# Designing an antibody against a DUF2141 protein

The target is a DUF2141 domain-containing protein from Carboxylicivirga.

Target sequence: METVILSAKNRNEYVELTTGVKLVTIEVSRQNCKDVLLEVVDEQGQSKGKPLEKWLPQIKAKNIAGLRFMMNDFSTKPIEIKLTWK

Starting antibody Fv, numbered sequentially along each chain: VH: QVQLVQSGGEVKKPGASVKVSCKASGYNIKLRITSWVRQAPGQGLEWMGWIFPPFGETKYAQKVQGRVSMTIDTHTSTANMELRSLRSDDTAVYYCAKIPHDHIIGNSSYYKEVWGQGTTVTVSS VL: DVVMTQSPLSLPVTLGQPASISCRSSQSLDDEYYPIELSWFQQRPGQSPRRLIYKVSNRDSGVPDRFSGSGSGTDFTLKISRVEAEDVGVYYCMQSHKFPYTFGGGTKVEIK

Structure prediction before any mutation:
Amino acid sequence: METVILSAKNRNEYVELTTGVKLVTIEVSRQNCKDVLLEVVDEQGQSKGKPLEKWLPQIKAKNIAGLRFMMNDFSTKPIEIKLTWK
Amino acid sequence: QVQLVQSGGEVKKPGASVKVSCKASGYNIKLRITSWVRQAPGQGLEWMGWIFPPFGETKYAQKVQGRVSMTIDTHTSTANMELRSLRSDDTAVYYCAKIPHDHIIGNSSYYKEVWGQGTTVTVSS
Amino acid sequence: DVVMTQSPLSLPVTLGQPASISCRSSQSLDDEYYPIELSWFQQRPGQSPRRLIYKVSNRDSGVPDRFSGSGSGTDFTLKISRVEAEDVGVYYCMQSHKFPYTFGGGTKVEIK
Repeated sequence: METVILSAKNRNEYVELTTGVKLVTIEVSRQNCKDVLLEVVDEQGQSKGKPLEKWLPQIKAKNIAGLRFMMNDFSTKPIEIKLTWK
Repeated sequence: QVQLVQSGGEVKKPGASVKVSCKASGYNIKLRITSWVRQAPGQGLEWMGWIFPPFGETKYAQKVQGRVSMTIDTHTSTANMELRSLRSDDTAVYYCAKIPHDHIIGNSSYYKEVWGQGTTVTVSS
Repeated sequence: DVVMTQSPLSLPVTLGQPASISCRSSQSLDDEYYPIELSWFQQRPGQSPRRLIYKVSNRDSGVPDRFSGSGSGTDFTLKISRVEAEDVGVYYCMQSHKFPYTFGGGTKVEIK
């Protein structure tokens, strides 16, 4: 399990995926998932962003190199995002 | 084998430019942060900046802001650092480095730090 | 910028004895939610730097367990429990809490 914390001091975090990760499960409080954009970076370096709620609860990780979680400009309360994988 | 191999040393005059190359092998350079660190003779380490290609992001230390450019050439798998308007206090050994990300999911045994061998840049009149 | 101050500047040690290196930051590196971003690097004579410790106390892969890190707030310590000949070199702390990232001035470890 890996935990990502977004806050006013650090409004984005990047998570690198190693080769062989097939599925990422994402846990976040329902009240805060609308305050987060998730950008998915493929192995060619192209990225695609959507509100985190559109990705929940899971992302198929084939050909994905990384995940970037970004907090919106108005939130000051920390957002905890828990990641598990297989 | 993950490796960073840097270009050879250079002697420059004040006001000139230098470009230090850092060729990566064993990983995809366009998906990782490449950091640049320099060390003046007899002095400590100084962070110059980094480049993170997936988001087109660079960050430069204030001391070199406006004189430095960090780029990635994906065709040759090479990171480049160009420093312009050279001064004598730019004389240093310049290192490139791949330092592992703070957040990695999957097999953590792929967690490996790599440094280039260093490139000596001498600025003298 | 966050200023990192190391002491001592030079540390002569006897083989097999412990060594301790101090690093102090000009502002707290504590965060309510994040691990403290404080690293230790070793540079052996004529070599590139090598990271030993990250996030205060975590050893990098292949780093001997005689190296340990501790600290919080503004005060951090690297310890070598039993100094060996290959430990000769200069040690640097580095903060990556705030940009720009900054190194300490270094501590030269040498065998007396």

All structures here are modelled, so every effect on binding is a prediction rather than a measurement.

## The heavy-chain loops

What follows from R to K at heavy-chain position 32, with Y to R at heavy-chain position 111? The modelled interface improves, and this candidate becomes the reference. In CDR-H1, K32 keeps the arginine's salt bridge to target E16, while position 111 has no stable contact in either form. The pose shifts: heavy-chain I105 gains a backbone hydrogen bond with target Y14 and packing on V4, and heavy-chain H103 loses contacts. Nothing clearly assigns the gain to either replacement.

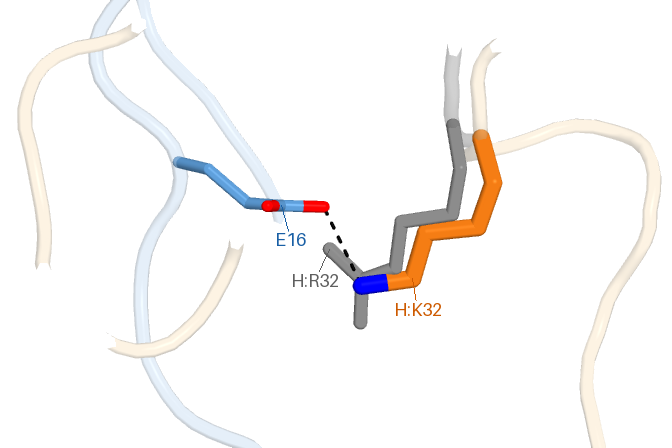
R to K at heavy-chain position 32 beside target E16, with the old side chain gray, the new one orange and the target blue. Each close-up shows one of several predicted models, with close polar atoms joined by dashes; some don't hold up in repeat predictions, and the text doesn't count them.

How does L to G at heavy-chain position 31 fare with H to T at light-chain position 97? The modelled interface deteriorates sharply, leaving no reliable pose. In the reference, L31 rests against target E43 and A65, and glycine has no side chain to fill that space. H97 has no stable target contact, which makes the leucine the likelier loss.

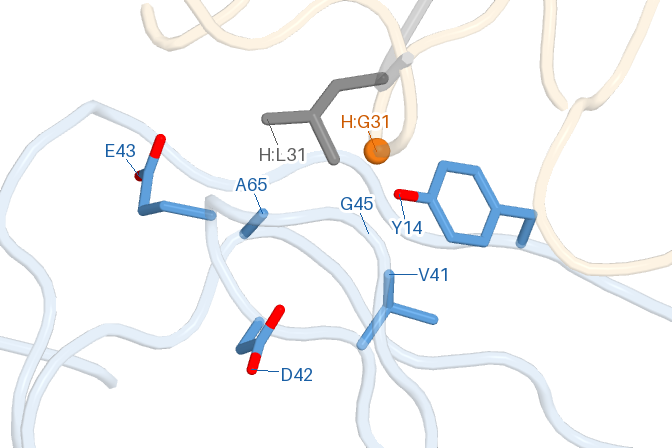
L to G at heavy-chain position 31, near target V41, E43 and A65.

## The light-chain tyrosines and heavy-chain partners

What happens with S to G at heavy-chain position 109 and Y to F at light-chain position 34? Predicted affinity is far lower, and the model cannot place the antibody with confidence. S109 only grazes target E16 in the reference, whereas Y34, in CDR-L1, packs against target E13 and hydrogen-bonds to the I5 backbone. Phenylalanine lacks the hydroxyl for that bond, a plausible cause, though glycine may also loosen CDR-H3.

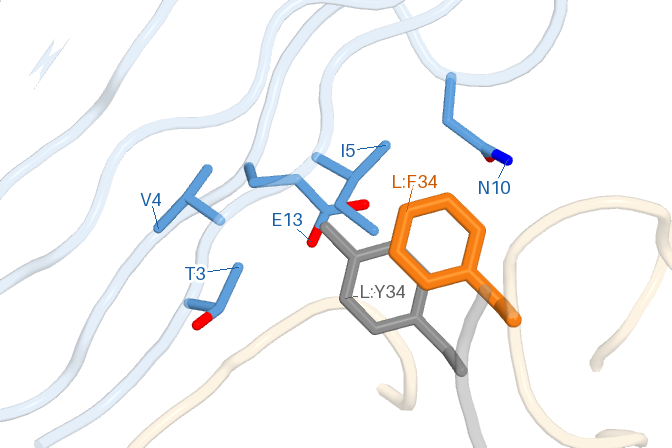
Y to F at light-chain position 34, near target I5, N10 and E13.

And G to Y at heavy-chain position 106, with Y to R at light-chain position 33? The modelled interface is much poorer. Y106 packs against target E16, which glycine only brushed. However, R33 makes no lasting contact where the tyrosine lay against target I5 and P78. That nonpolar patch probably suits a ring better than a flexible, charged side chain.

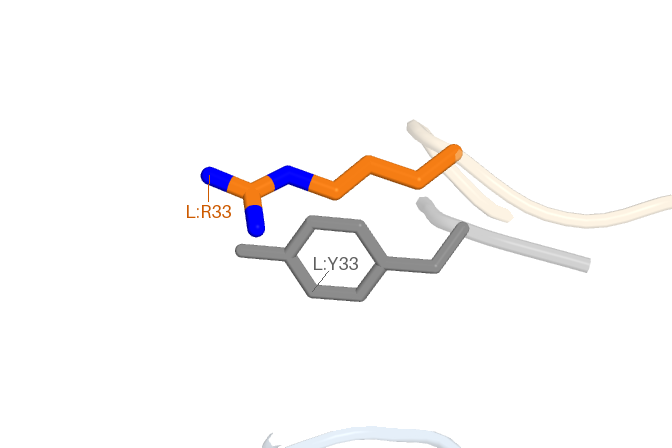
Y to R at light-chain position 33, with the old binder laid onto the new pose and no target residue close enough to draw.

Where do F to M at heavy-chain position 55 and Y to N at light-chain position 34 lead? Predicted affinity falls steeply, and no dependable pose emerges. In the reference, F55 of CDR-H2 sits against target Y14, E39, V41 and R68. Methionine lacks its flat face, and asparagine may be too short to reach Y34's partners. Either could be responsible.

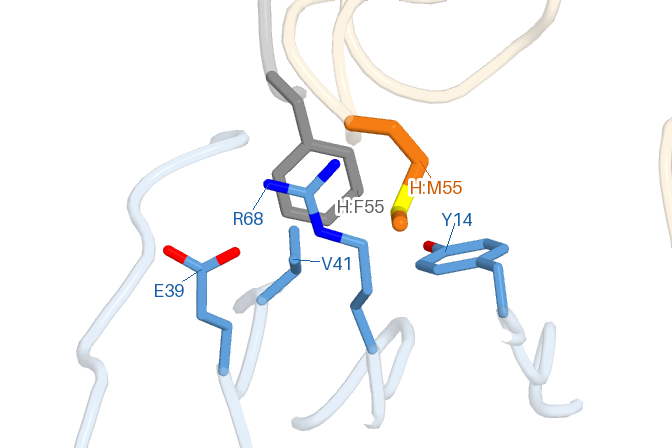
F to M at heavy-chain position 55, laid onto the earlier pose, with target Y14, E39, V41 and R68.

## CDR-H1 and CDR-H3

What comes of L to Y at heavy-chain position 31 with I to V at heavy-chain position 105? The modelled interface deteriorates badly, with no trustworthy pose. I105 packs against target E2, V4 and V15 in the reference, and its backbone pairs with Y14 and E16. Valine could keep that pairing but offers less nonpolar surface, while tyrosine adds bulk at 31. Their effects cannot be separated.

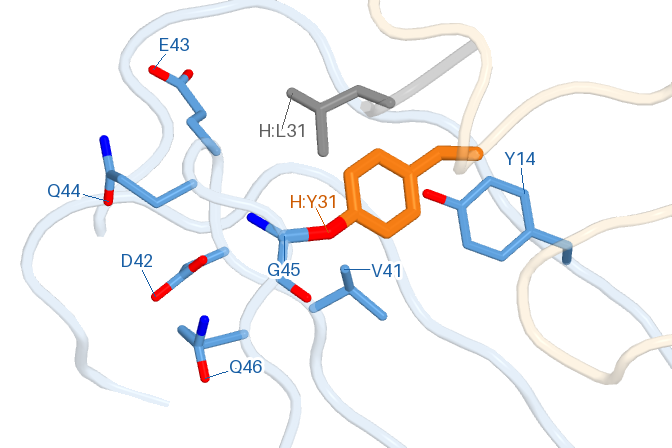
L to Y at heavy-chain position 31, near target V41, E43 and G45.

What if L to G at heavy-chain position 31 accompanies S to D at heavy-chain position 109? Predicted affinity is much lower, and the pose is unresolved. Aspartate may be repelled by nearby target E16. Still, both G31 candidates fare alike with different partners, pointing to the lost leucine packing on target E43 and A65.

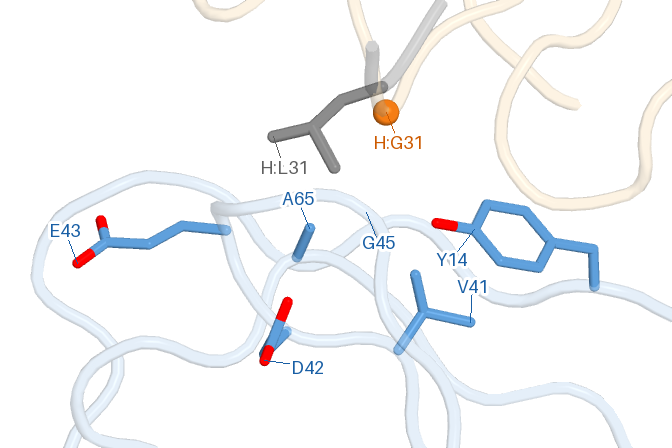
L to G at heavy-chain position 31, with target Y14, E43 and A65.

What do D to R at heavy-chain position 102 and N to P at heavy-chain position 107 bring? Predicted affinity is far higher, and this candidate becomes the reference, retaining K32 and R111. Where D102 had no stable contact, R102 forms a salt bridge with target E13. N107 only skimmed target E2, whereas P107 packs against G20 and may stiffen the loop.

The pose also shifts. Heavy-chain H101 gains packing on target Y14 and E16, and H103 hydrogen-bonds to E2, while heavy-chain I105 gives up target V4 and Y14. A positive charge plausibly suits this acidic surface, but neither replacement is tested alone.

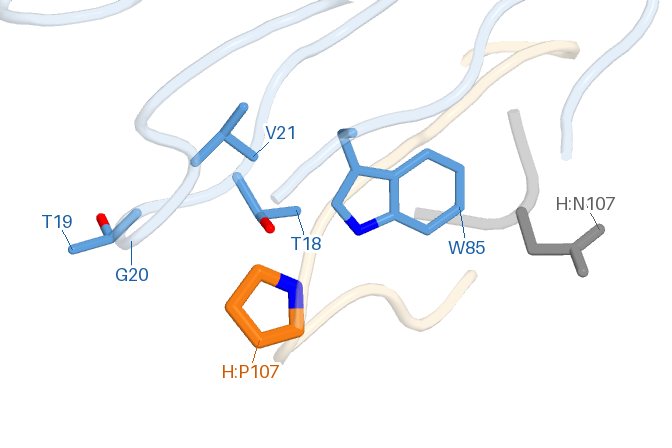
N to P at heavy-chain position 107, near target T18, G20 and W85, with the old binder laid onto the new pose.

## The contacts around CDR-H3

How do H to K at heavy-chain position 101 and Y to W at light-chain position 33 compare? The modelled interface deteriorates. K101 keeps the histidine's packing on target Y14 but loses E16, despite its positive charge. W33 holds target I5 and P78 but loses the tyrosine's contact with S7. Shape may matter at both sites.

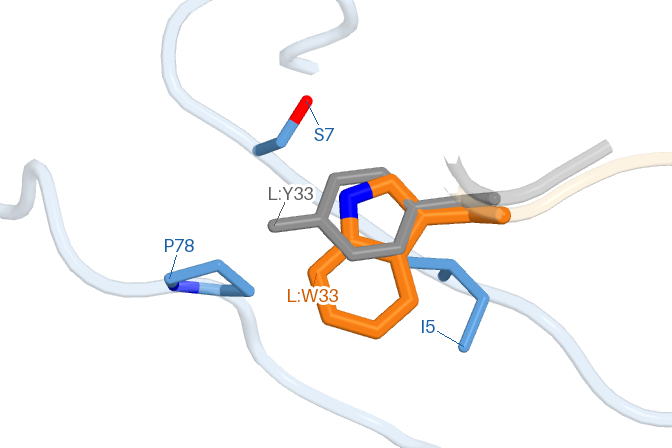
Y to W at light-chain position 33, with target I5, S7 and P78.

What about L to W at heavy-chain position 31 with F to G at heavy-chain position 55? Predicted affinity drops a long way. W31 keeps target A65 and trades E43 for V41 and G45, while G55 loses all the phenylalanine's packing. Heavy-chain K30 also stops packing on target Q44, and light-chain Y34 on E13. The missing ring is a likely contributor.

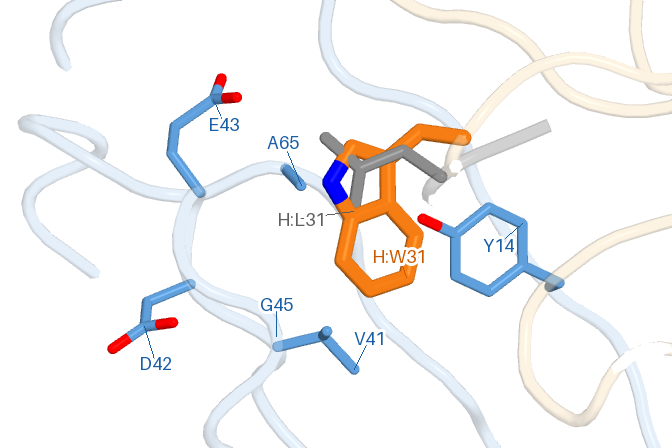
L to W at heavy-chain position 31, near target V41, G45 and A65.

What results from I to T at heavy-chain position 104 and I to P at heavy-chain position 105? The modelled interface deteriorates greatly. T104 still packs against target E16. P105 retains the isoleucine's contacts with target E2, V15, L17 and W85, but loses V24 and the backbone-to-backbone hydrogen bonds with E16 and T18. Proline has no amide hydrogen and restricts the backbone, so it probably disrupts this strand-like pairing.

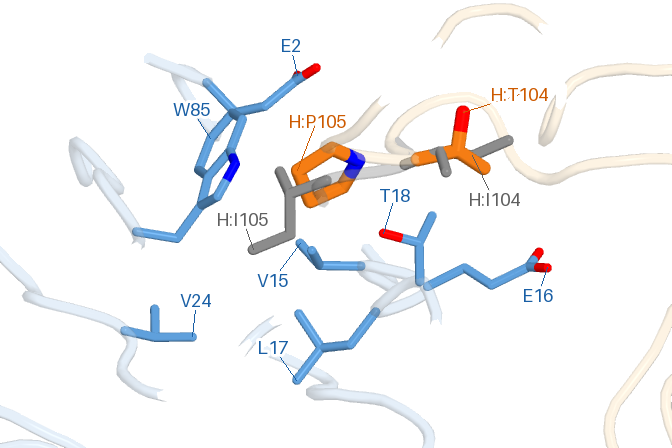
I to T at heavy-chain position 104 and I to P at 105, with target V15, E16, L17, T18 and W85.

How does the antibody respond to R to K at heavy-chain position 111 and Y to L at light-chain position 34? Predicted affinity is far lower. Position 111 loses only a faint contact with target E2. L34 packs against target N10, abandoning E13 and I5, hydrogen bond included. The pose shifts, and heavy-chain R102 loses its salt bridge. Like phenylalanine and asparagine, leucine cannot present a hydroxyl from a ring, suggesting that Y34 helps position the antibody.

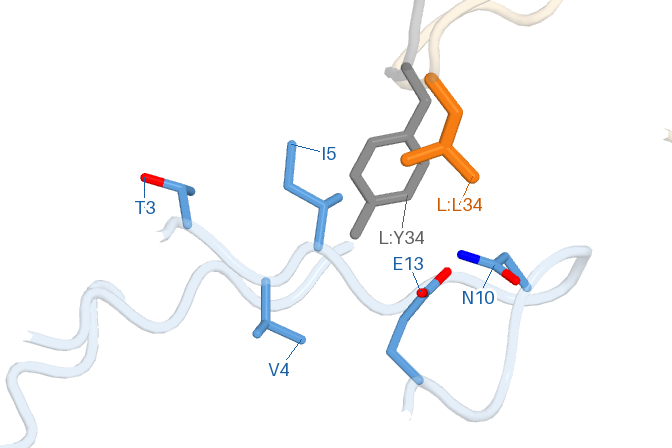
Y to L at light-chain position 34, near target I5, N10 and E13.

What is the effect of K to R at heavy-chain position 32 with H to P at heavy-chain position 101? The modelled interface deteriorates. R32 keeps the salt bridge to target E16 and adds hydrogen bonds to the L17 and A65 backbones. But P101 holds only E16, losing Y14, and heavy-chain P107 leaves target G20. Histidine may be valuable because it spans Y14 and E16, which neither lysine nor proline does.

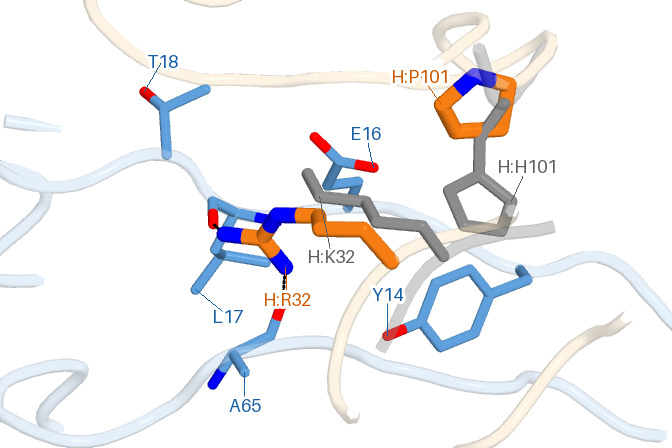
K to R at heavy-chain position 32 and H to P at 101, with target Y14, E16, L17 and A65.

How do F to I at heavy-chain position 52 and R to N at heavy-chain position 102 perform? Predicted affinity is lower. I52 loses the phenylalanine's packing on target Y14, and neutral N102 gives up the E13 salt bridge, only brushing E2. New hydrogen bonds from heavy-chain H101 to target E16 apparently do not compensate.

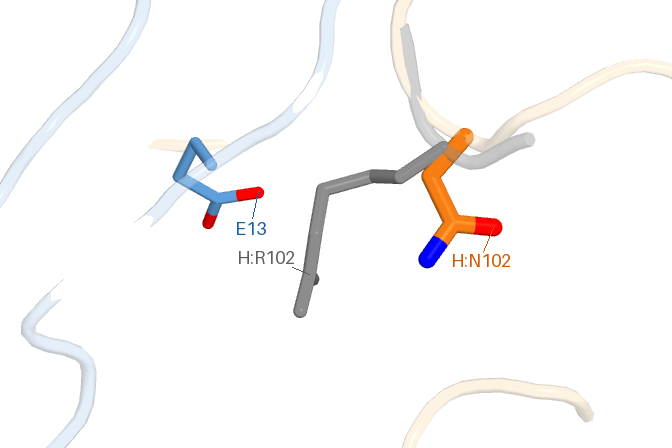
R to N at heavy-chain position 102, beside target E13.

What happens when L to Y at heavy-chain position 31 joins Y to I at light-chain position 33? The modelled interface deteriorates substantially. Y31 keeps the leucine's partners and adds hydrogen bonds to the backbone of target E43, Q44 and G45. Yet heavy-chain N28 loses its bond to target E43, and F55 its packing on V41. I33 holds target I5 but loses S7 and P78. Crowding at 31 or reduced reach at 33 could explain the result.

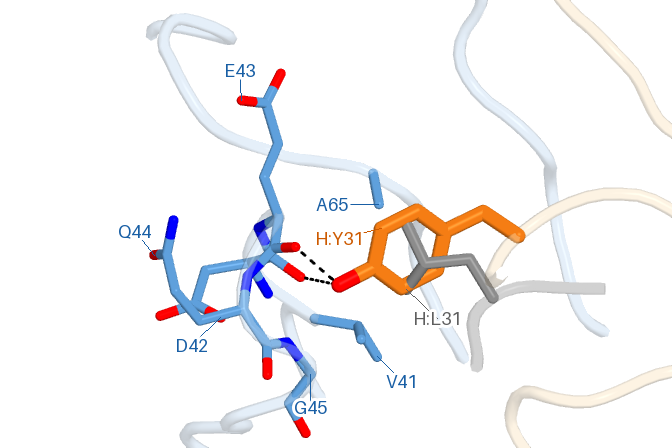
L to Y at heavy-chain position 31, with target E43, Q44, G45 and A65.

## The whole interface

The best design carries four heavy-chain replacements: R to K at position 32, D to R at 102, N to P at 107 and Y to R at 111. Its modelled interface is confident, and its predicted affinity is far higher than the starting antibody's.

Final sequence: VH: QVQLVQSGGEVKKPGASVKVSCKASGYNIKLKITSWVRQAPGQGLEWMGWIFPPFGETKYAQKVQGRVSMTIDTHTSTANMELRSLRSDDTAVYYCAKIPHRHIIGPSSYRKEVWGQGTTVTVSS VL: DVVMTQSPLSLPVTLGQPASISCRSSQSLDDEYYPIELSWFQQRPGQSPRRLIYKVSNRDSGVPDRFSGSGSGTDFTLKISRVEAEDVGVYYCMQSHKFPYTFGGGTKVEIK

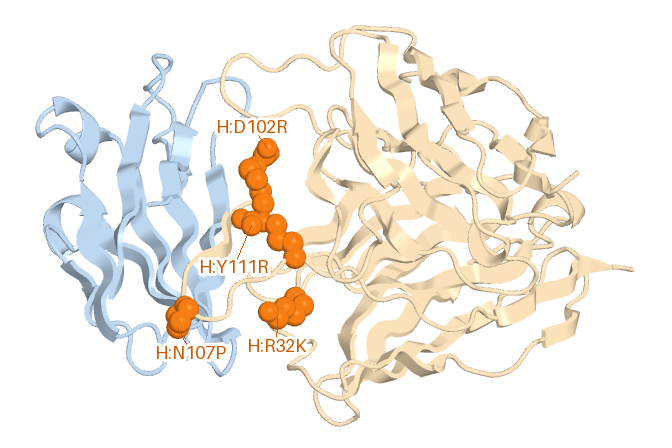
The final complex, with the target pale blue, the binder pale orange and the changed side chains as orange spheres.

Replacements come in pairs throughout, so individual preferences are inferred. The predictions favor a CDR-H3 whose backbone pairs with target E16 and T18, with heavy-chain I105 packed against target V15, L17, V24 and W85. They favor positive heavy-chain residues at 32 and 102, facing target E16 and E13, along with histidine at 101 and proline at 107.

Around that core, they favor heavy-chain phenylalanines at 52 and 55 against target Y14, and a mid-sized nonpolar leucine at 31 against target E43 and A65. Light-chain tyrosines suit both 33, over target I5, S7 and P78, and 34, bonded to the I5 backbone.

The predictions argue against removing these rings or the hydroxyl of light-chain Y34, placing glycine or a bulky aromatic at heavy-chain position 31, and putting proline at heavy-chain position 105.